The target is a YlbF family regulator from Halanaerobium: MSKISEKAQELGQLLINSEEYLKMEKAEESLENDEKAVEMLNNFEEKQQEFANDRSNQELRTELQSLQKEMLKNDKINNYFQTQQQFGKLMDTINHEISHILNPDQGCCSSDEGCCS

The starting design is an 80-residue minibinder: RNRILRYLISMLLFQAQTSDDEEERRSIIKQLQRAIERVKSKDGKARMKKLVPFLFFALESGDKEEIDFWVKIFEEVVEE

The site is largely helical. Target residues L41, F44, F51, L64, M71, Y80 and F81 form a hydrophobic surface, accompanied by acidic E28, E32, E45 and D92, polar Q48 and Q49, and R55 in a loop. The binder lays helix 1 along this surface, with helices 2 and 4 contributing further contacts. All structures and binding outcomes here come from computation, and none has been measured.

## Round 1

The first replacement is K to R at position 72, where the helix 4 lysine grazes target N53. Predicted binding is essentially unchanged, and the starting design remains the running best. No reliable pose shows what the arginine does.

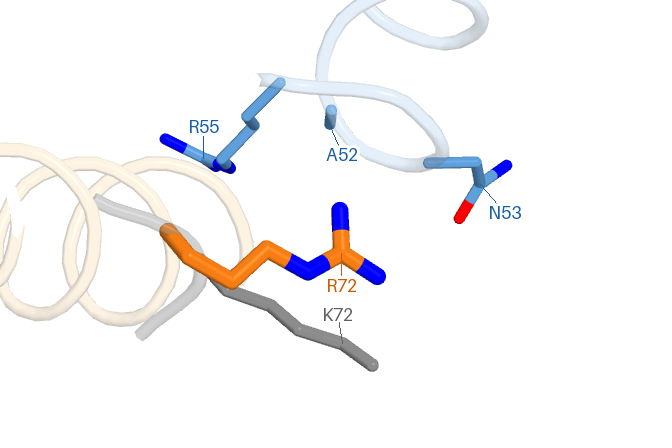
K to R at position 72, with the old side chain gray, the new one orange and target A52, N53 and R55 blue. Each close-up shows one of several predicted models, with close polar atoms joined by dashes; the description keeps to bonds found in a majority of the models.

## Round 2

The same lysine beside target N53 changes from K to E at position 72. Again, predicted binding holds level. The glutamate forms a salt bridge with target R55, perhaps offset by lost contacts, including binder Q17's hydrogen bond to that arginine. Lysine stays.

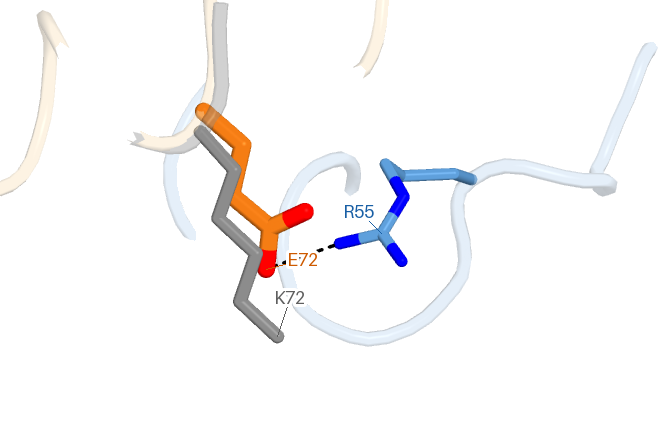
K to E at position 72 near target R55, with the old binder superimposed on the new pose.

## Round 3

E to N at position 75 replaces a helix 4 glutamate that hydrogen-bonds to target Q48. This is predicted to boost binding greatly and becomes the running best. Asparagine keeps the bond, while binder R3 gains a salt bridge with target E32. Shedding negative charge near target E45 plausibly helps.

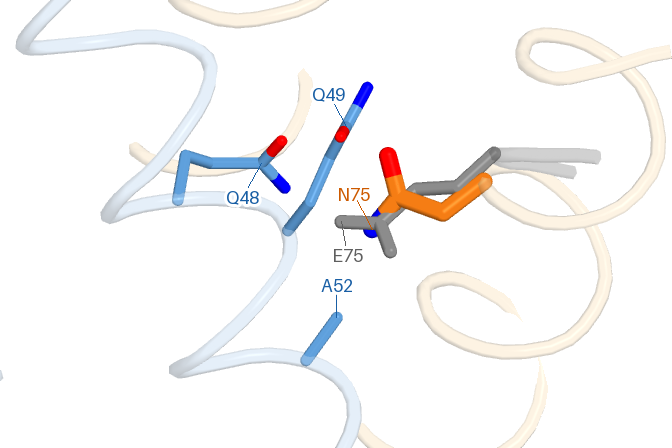
E to N at position 75, with target Q48, Q49 and A52.

## Round 4

R to H at position 3 accompanies K to R at position 72. Binder R3, in helix 1, pairs with target E32 and lies against V38, while K72 skims target A52 and N53. The pair is predicted to diminish binding and is dropped. Histidine makes no stable contact, and since the position 72 replacement was neutral earlier, the lost salt bridge is the likelier cause.

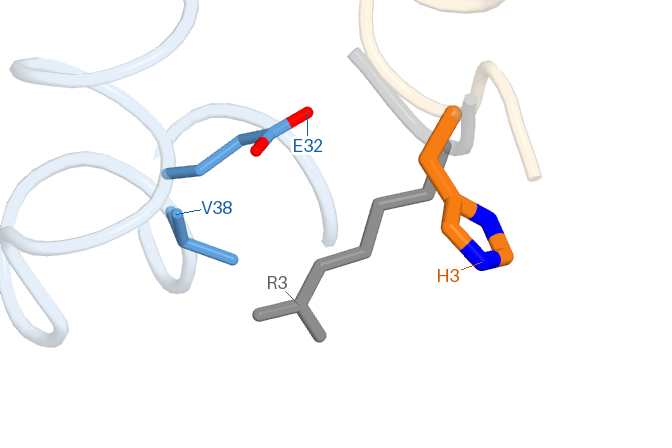
R to H at position 3, with target E32 and V38.

## Round 5

This round combines F to L at position 14 with F to L at position 69. Binder F14 nestles among target F44, F51, L64, Q65 and Q68, whereas F69 only brushes target R55. The replacements are predicted to diminish binding sharply. No dependable pose emerges, though F14's extensive packing makes its loss the stronger suspect.

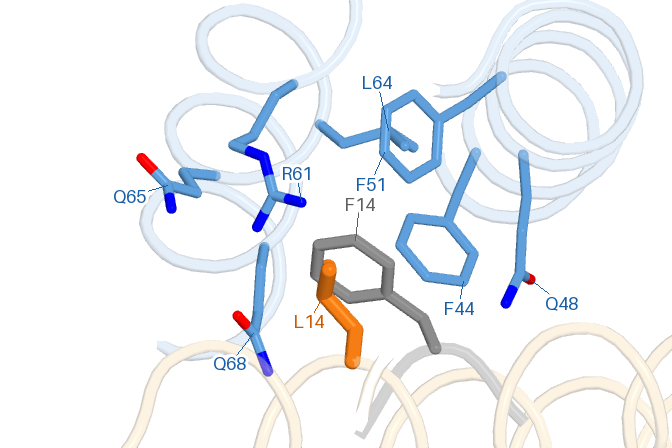
F to L at position 14, with target F44, F51, L64, Q65 and Q68.

## Round 6

R to L at position 3 and F to Y at position 14 alter the partner of target E32 and the ring beside target F51 and Q65. Together they are predicted to diminish binding. Leucine cannot form the salt bridge, and tyrosine trades target F51 and Q65 for Q48, perhaps to accommodate its hydroxyl. Either could be responsible, and neither is kept.

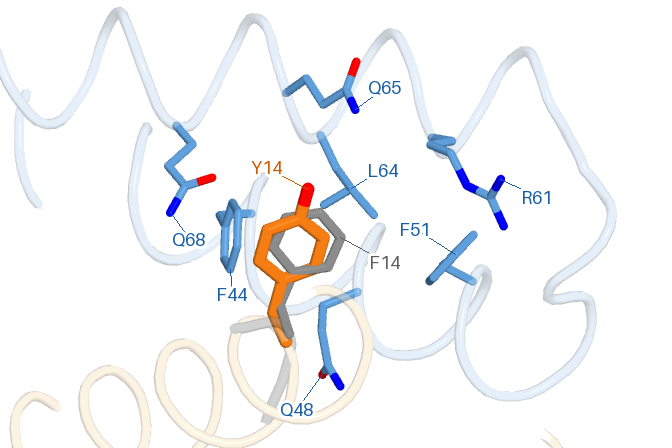
F to Y at position 14, with target F44, Q48, F51, L64 and Q65.

## Round 7

S to W at position 10 comes with E to Y at position 79. The helix 1 serine touches target E45 and hydrogen-bonds to Q48, and the helix 4 glutamate rests on target Q49. The combination is predicted to diminish binding severely. Without a trustworthy pose, crowding by the larger rings is only a conjecture.

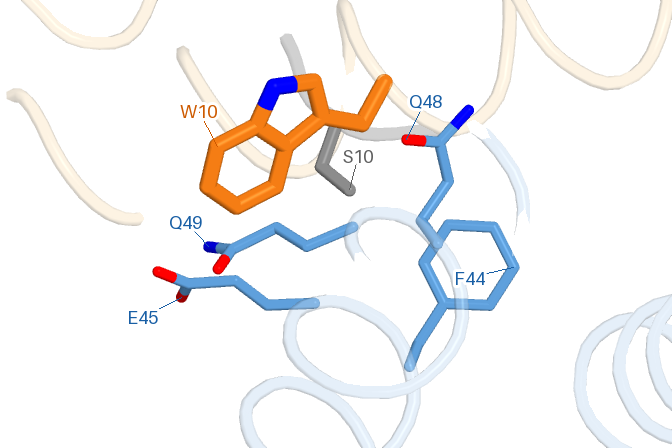
S to W at position 10, with target F44, E45, Q48 and Q49.

## Round 8

S to A at position 10 replaces that same serine, and Q to L at position 17 replaces a glutamine lying against target F51. These are predicted to boost binding, and both enter the running best. Alanine still meets target E45, leucine lightly touches Q48, F51 and R55, and binder I67, V71 and E79 gain contacts with target R55, A52 and Q49, respectively. Helix 4 may sit more closely, though neither replacement can be credited alone.

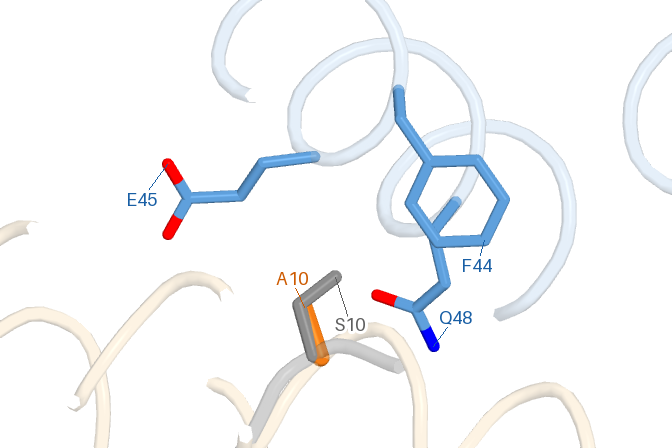
S to A at position 10, with target F44, E45 and Q48.

## Round 9

Helix 1 receives Y to I at position 7 and L to R at position 13. The tyrosine lies across target L41, N42 and E45, hydrogen-bonding to N42, while the leucine grazes target Q48. This pairing is predicted to diminish binding greatly. Arginine remains marginal, but isoleucine loses target N42, suggesting that a short, branched side chain cannot fill the ring's place.

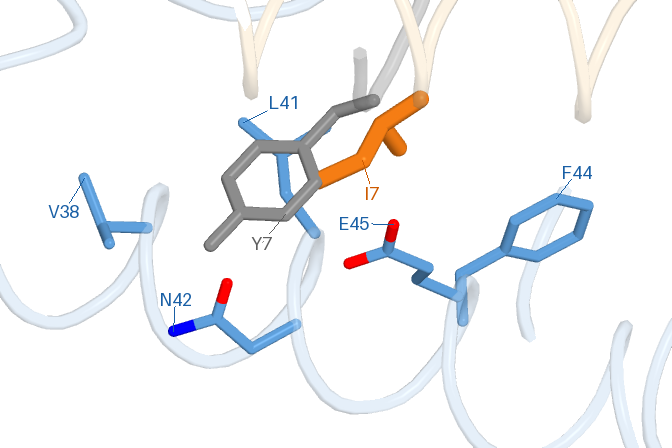
Y to I at position 7, with target L41, N42 and E45.

## Round 10

K to R at position 30 joins K to R at position 72. Binder K30, in helix 2, forms a salt bridge with target D92, and K72 brushes target N53. Predicted binding scarcely moves, so both lysines stay. Binder R30 has no persistent contact, implying that this bridge is dispensable.

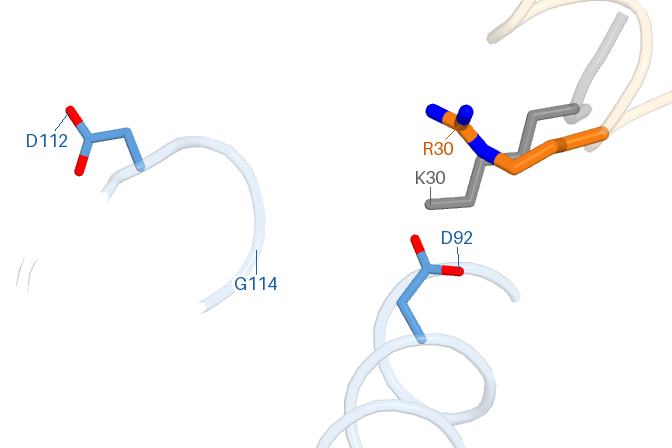
K to R at position 30, with target D92, D112 and G114.

## Round 11

Y to L at position 7 replaces the ring over target L41, N42 and E45, while I to Q at position 67 changes a helix 4 contact with target R55. They are predicted to diminish binding markedly. Glutamine adds a hydrogen bond to target R55, but leucine loses N42, again pointing to the missing ring.

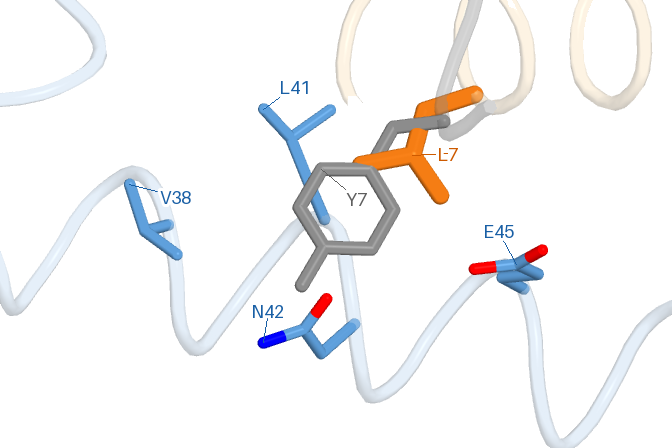
Y to L at position 7, with target V38, L41, N42 and E45.

## Round 12

N to W at position 75 replaces an asparagine that now only skims target Q48, Q49 and A52. Tryptophan is predicted to diminish binding. It packs against target E45, Q48 and Q49, so the contacts do not explain the loss, although a bulky ring may suit this polar patch poorly.

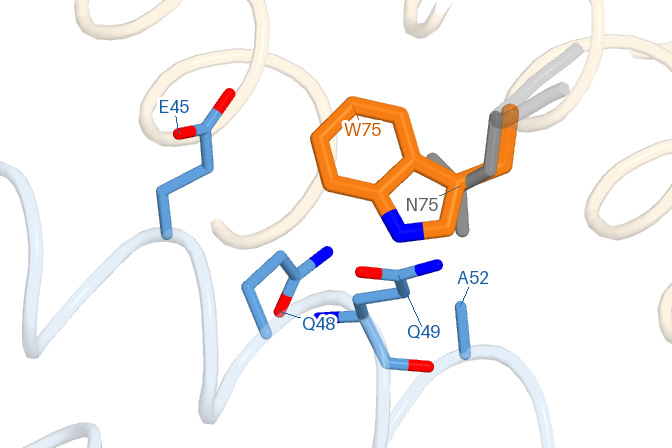
N to W at position 75, with target E45, Q48, Q49 and A52.

## Round 13

Y to N at position 7 is paired with R to Q at position 38. The tyrosine covers target L41, N42 and E45, and the helix 2 arginine touches target M24 and pairs with E28. These replacements are predicted to diminish binding steeply. Asparagine loses target N42, and glutamine shifts to target F87. Ring loss is a likely cause, though the broken salt bridge may contribute.

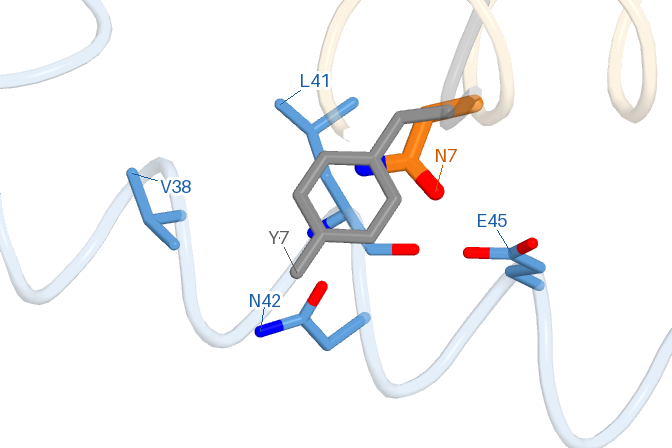
Y to N at position 7, with target V38, L41, N42 and E45.

## Round 14

F to V at position 14 replaces the ring contacting target F44, F51, L64 and Q65. On its own, it is predicted to diminish binding greatly, leaving the round 8 design as the running best. Valine touches target F44, Q48 and L64 but appears too short to reach F51 and Q65.

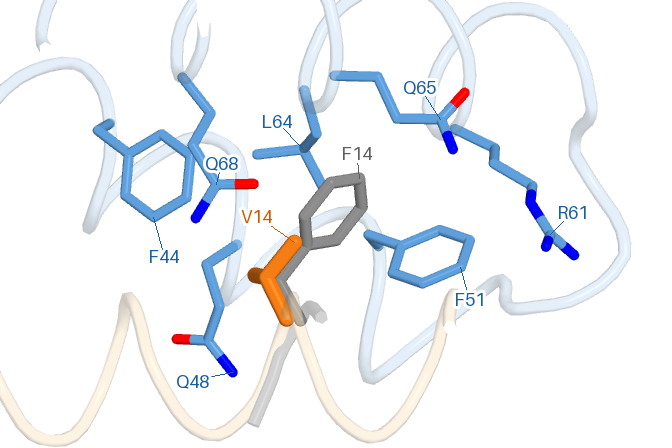
F to V at position 14, with target F44, Q48, F51, L64 and Q65.

## Round 15

M to Y at position 11 accompanies E to N at position 79. The methionine sits among target F44, Q68, M71 and F81, and the glutamate hydrogen-bonds to target Q49 close to acidic E45. The pair is predicted to boost binding and is carried forward. Tyrosine keeps the same neighbours, and asparagine keeps the bond without the charge. Fuller packing, reduced repulsion or both could account for the gain.

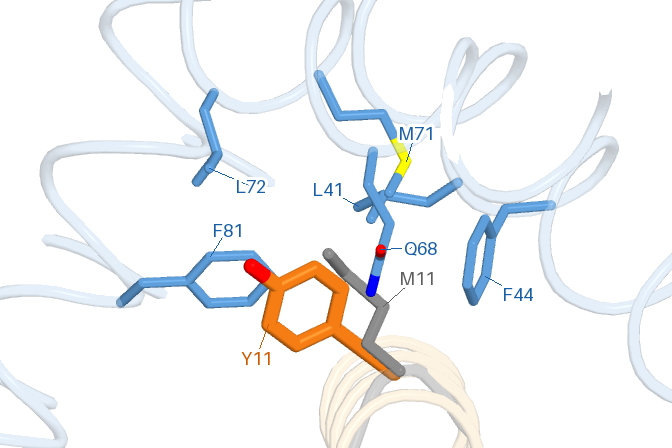
M to Y at position 11, with target F44, Q68, M71 and F81.

## Round 16

R to Q at position 38 returns alone, replacing the partner of target M24 and E28. Predicted binding is about the same, and arginine stays. Glutamine retains target M24 and hydrogen-bonds to Q84, possibly compensating for the salt bridge. This further implicates position 7 in round 13.

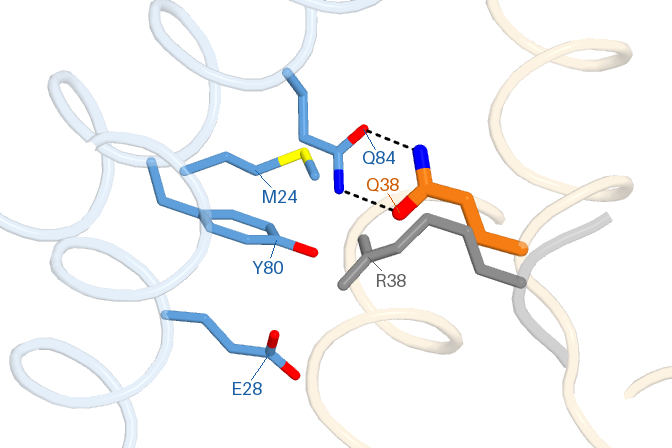
R to Q at position 38, with target M24, E28, Y80 and Q84.

## Round 17

Y to F at position 7 and A to M at position 10 replace the tyrosine bonded to target N42 and the alanine against target E45. Predicted binding stays level, and the running best is unchanged. Phenylalanine contacts target L41, F44, M71 and F81, as well as E45, where a backbone hydrogen bond forms. Methionine reaches target Q48 and Q49. The ring seems to matter more than its hydroxyl, although methionine could mask a cost.

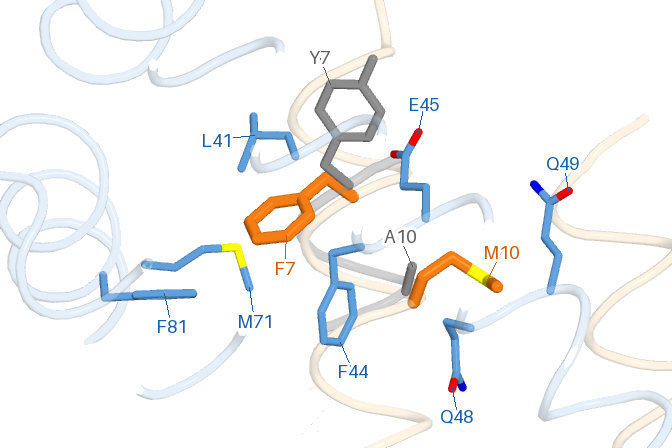
Y to F at position 7 and A to M at position 10, with target L41, F44, E45, Q48, Q49, M71 and F81.

## Round 18

R to K at position 6 comes with Q to F at position 15. The arginine forms a salt bridge with target E45, and the glutamine grazes target Q68. Together they are predicted to diminish binding and are discarded. Phenylalanine remains peripheral, while lysine hardly reaches target E45, making the lost bridge the probable cause.

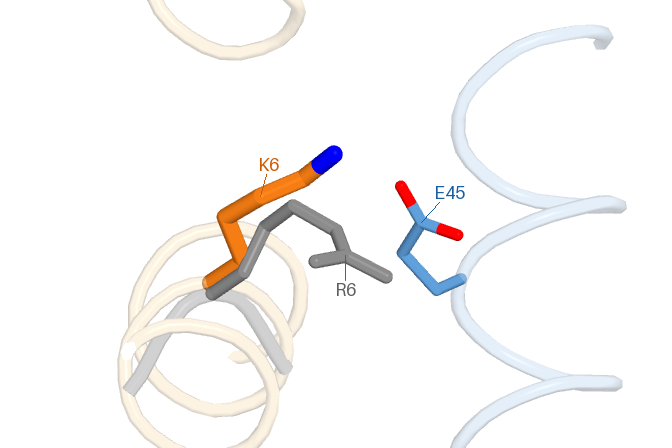
R to K at position 6, with target E45.

## Round 19

L to P at position 8 replaces a leucine resting against target Y80, F81 and Q84. Proline is predicted to diminish binding drastically. It loses target Q84, and binder R3 loses its bridge to target E32, consistent with proline distorting helix 1.

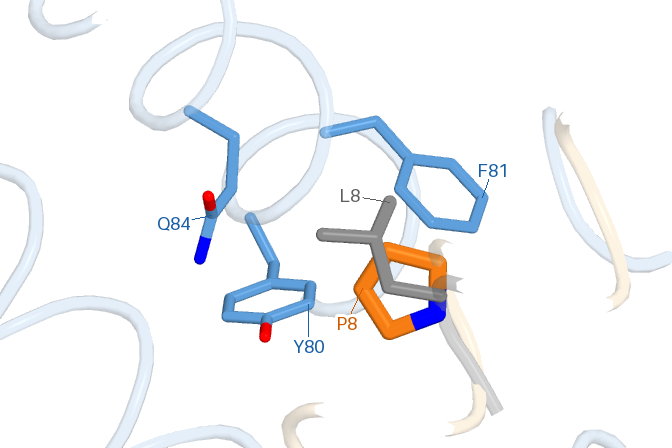
L to P at position 8, with target Y80, F81 and Q84.

## What the target favors

The overall best design comes from round 15: RNRILRYLIAYLLFQALTSDDEEERRSIIKQLQRAIERVKSKDGKARMKKLVPFLFFALESGDKEEIDFWVKIFNEVVNE

It carries A10, Y11, L17, N75 and N79, which together are predicted to boost binding greatly over the start.

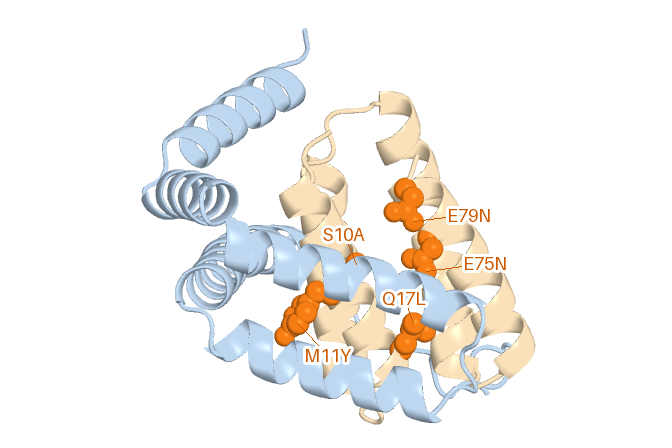
The final complex, with the target pale blue, the binder pale orange and side chains that differ from the start as orange spheres.

The predictions favor an unbroken helix 1 carrying an aromatic ring at position 7, leucine at 8 and phenylalanine at 14, with arginines at 3 and 6 pairing with target E32 and E45. Tyrosine at 11, alanine at 10 and leucine at 17 are also favored, although each arrived with another replacement. On helix 4, the preference is for small, neutral amides at 75 and 79, near target E45, Q48 and Q49. Binder positions 30, 38 and 72 appear more tolerant.

The predictions argue against removing the rings at 7 or 14, placing proline at 8 or giving up the helix 1 salt bridges. They also disfavor glutamate or tryptophan at 75 and, less certainly, tryptophan at 10 and negative charge at 79.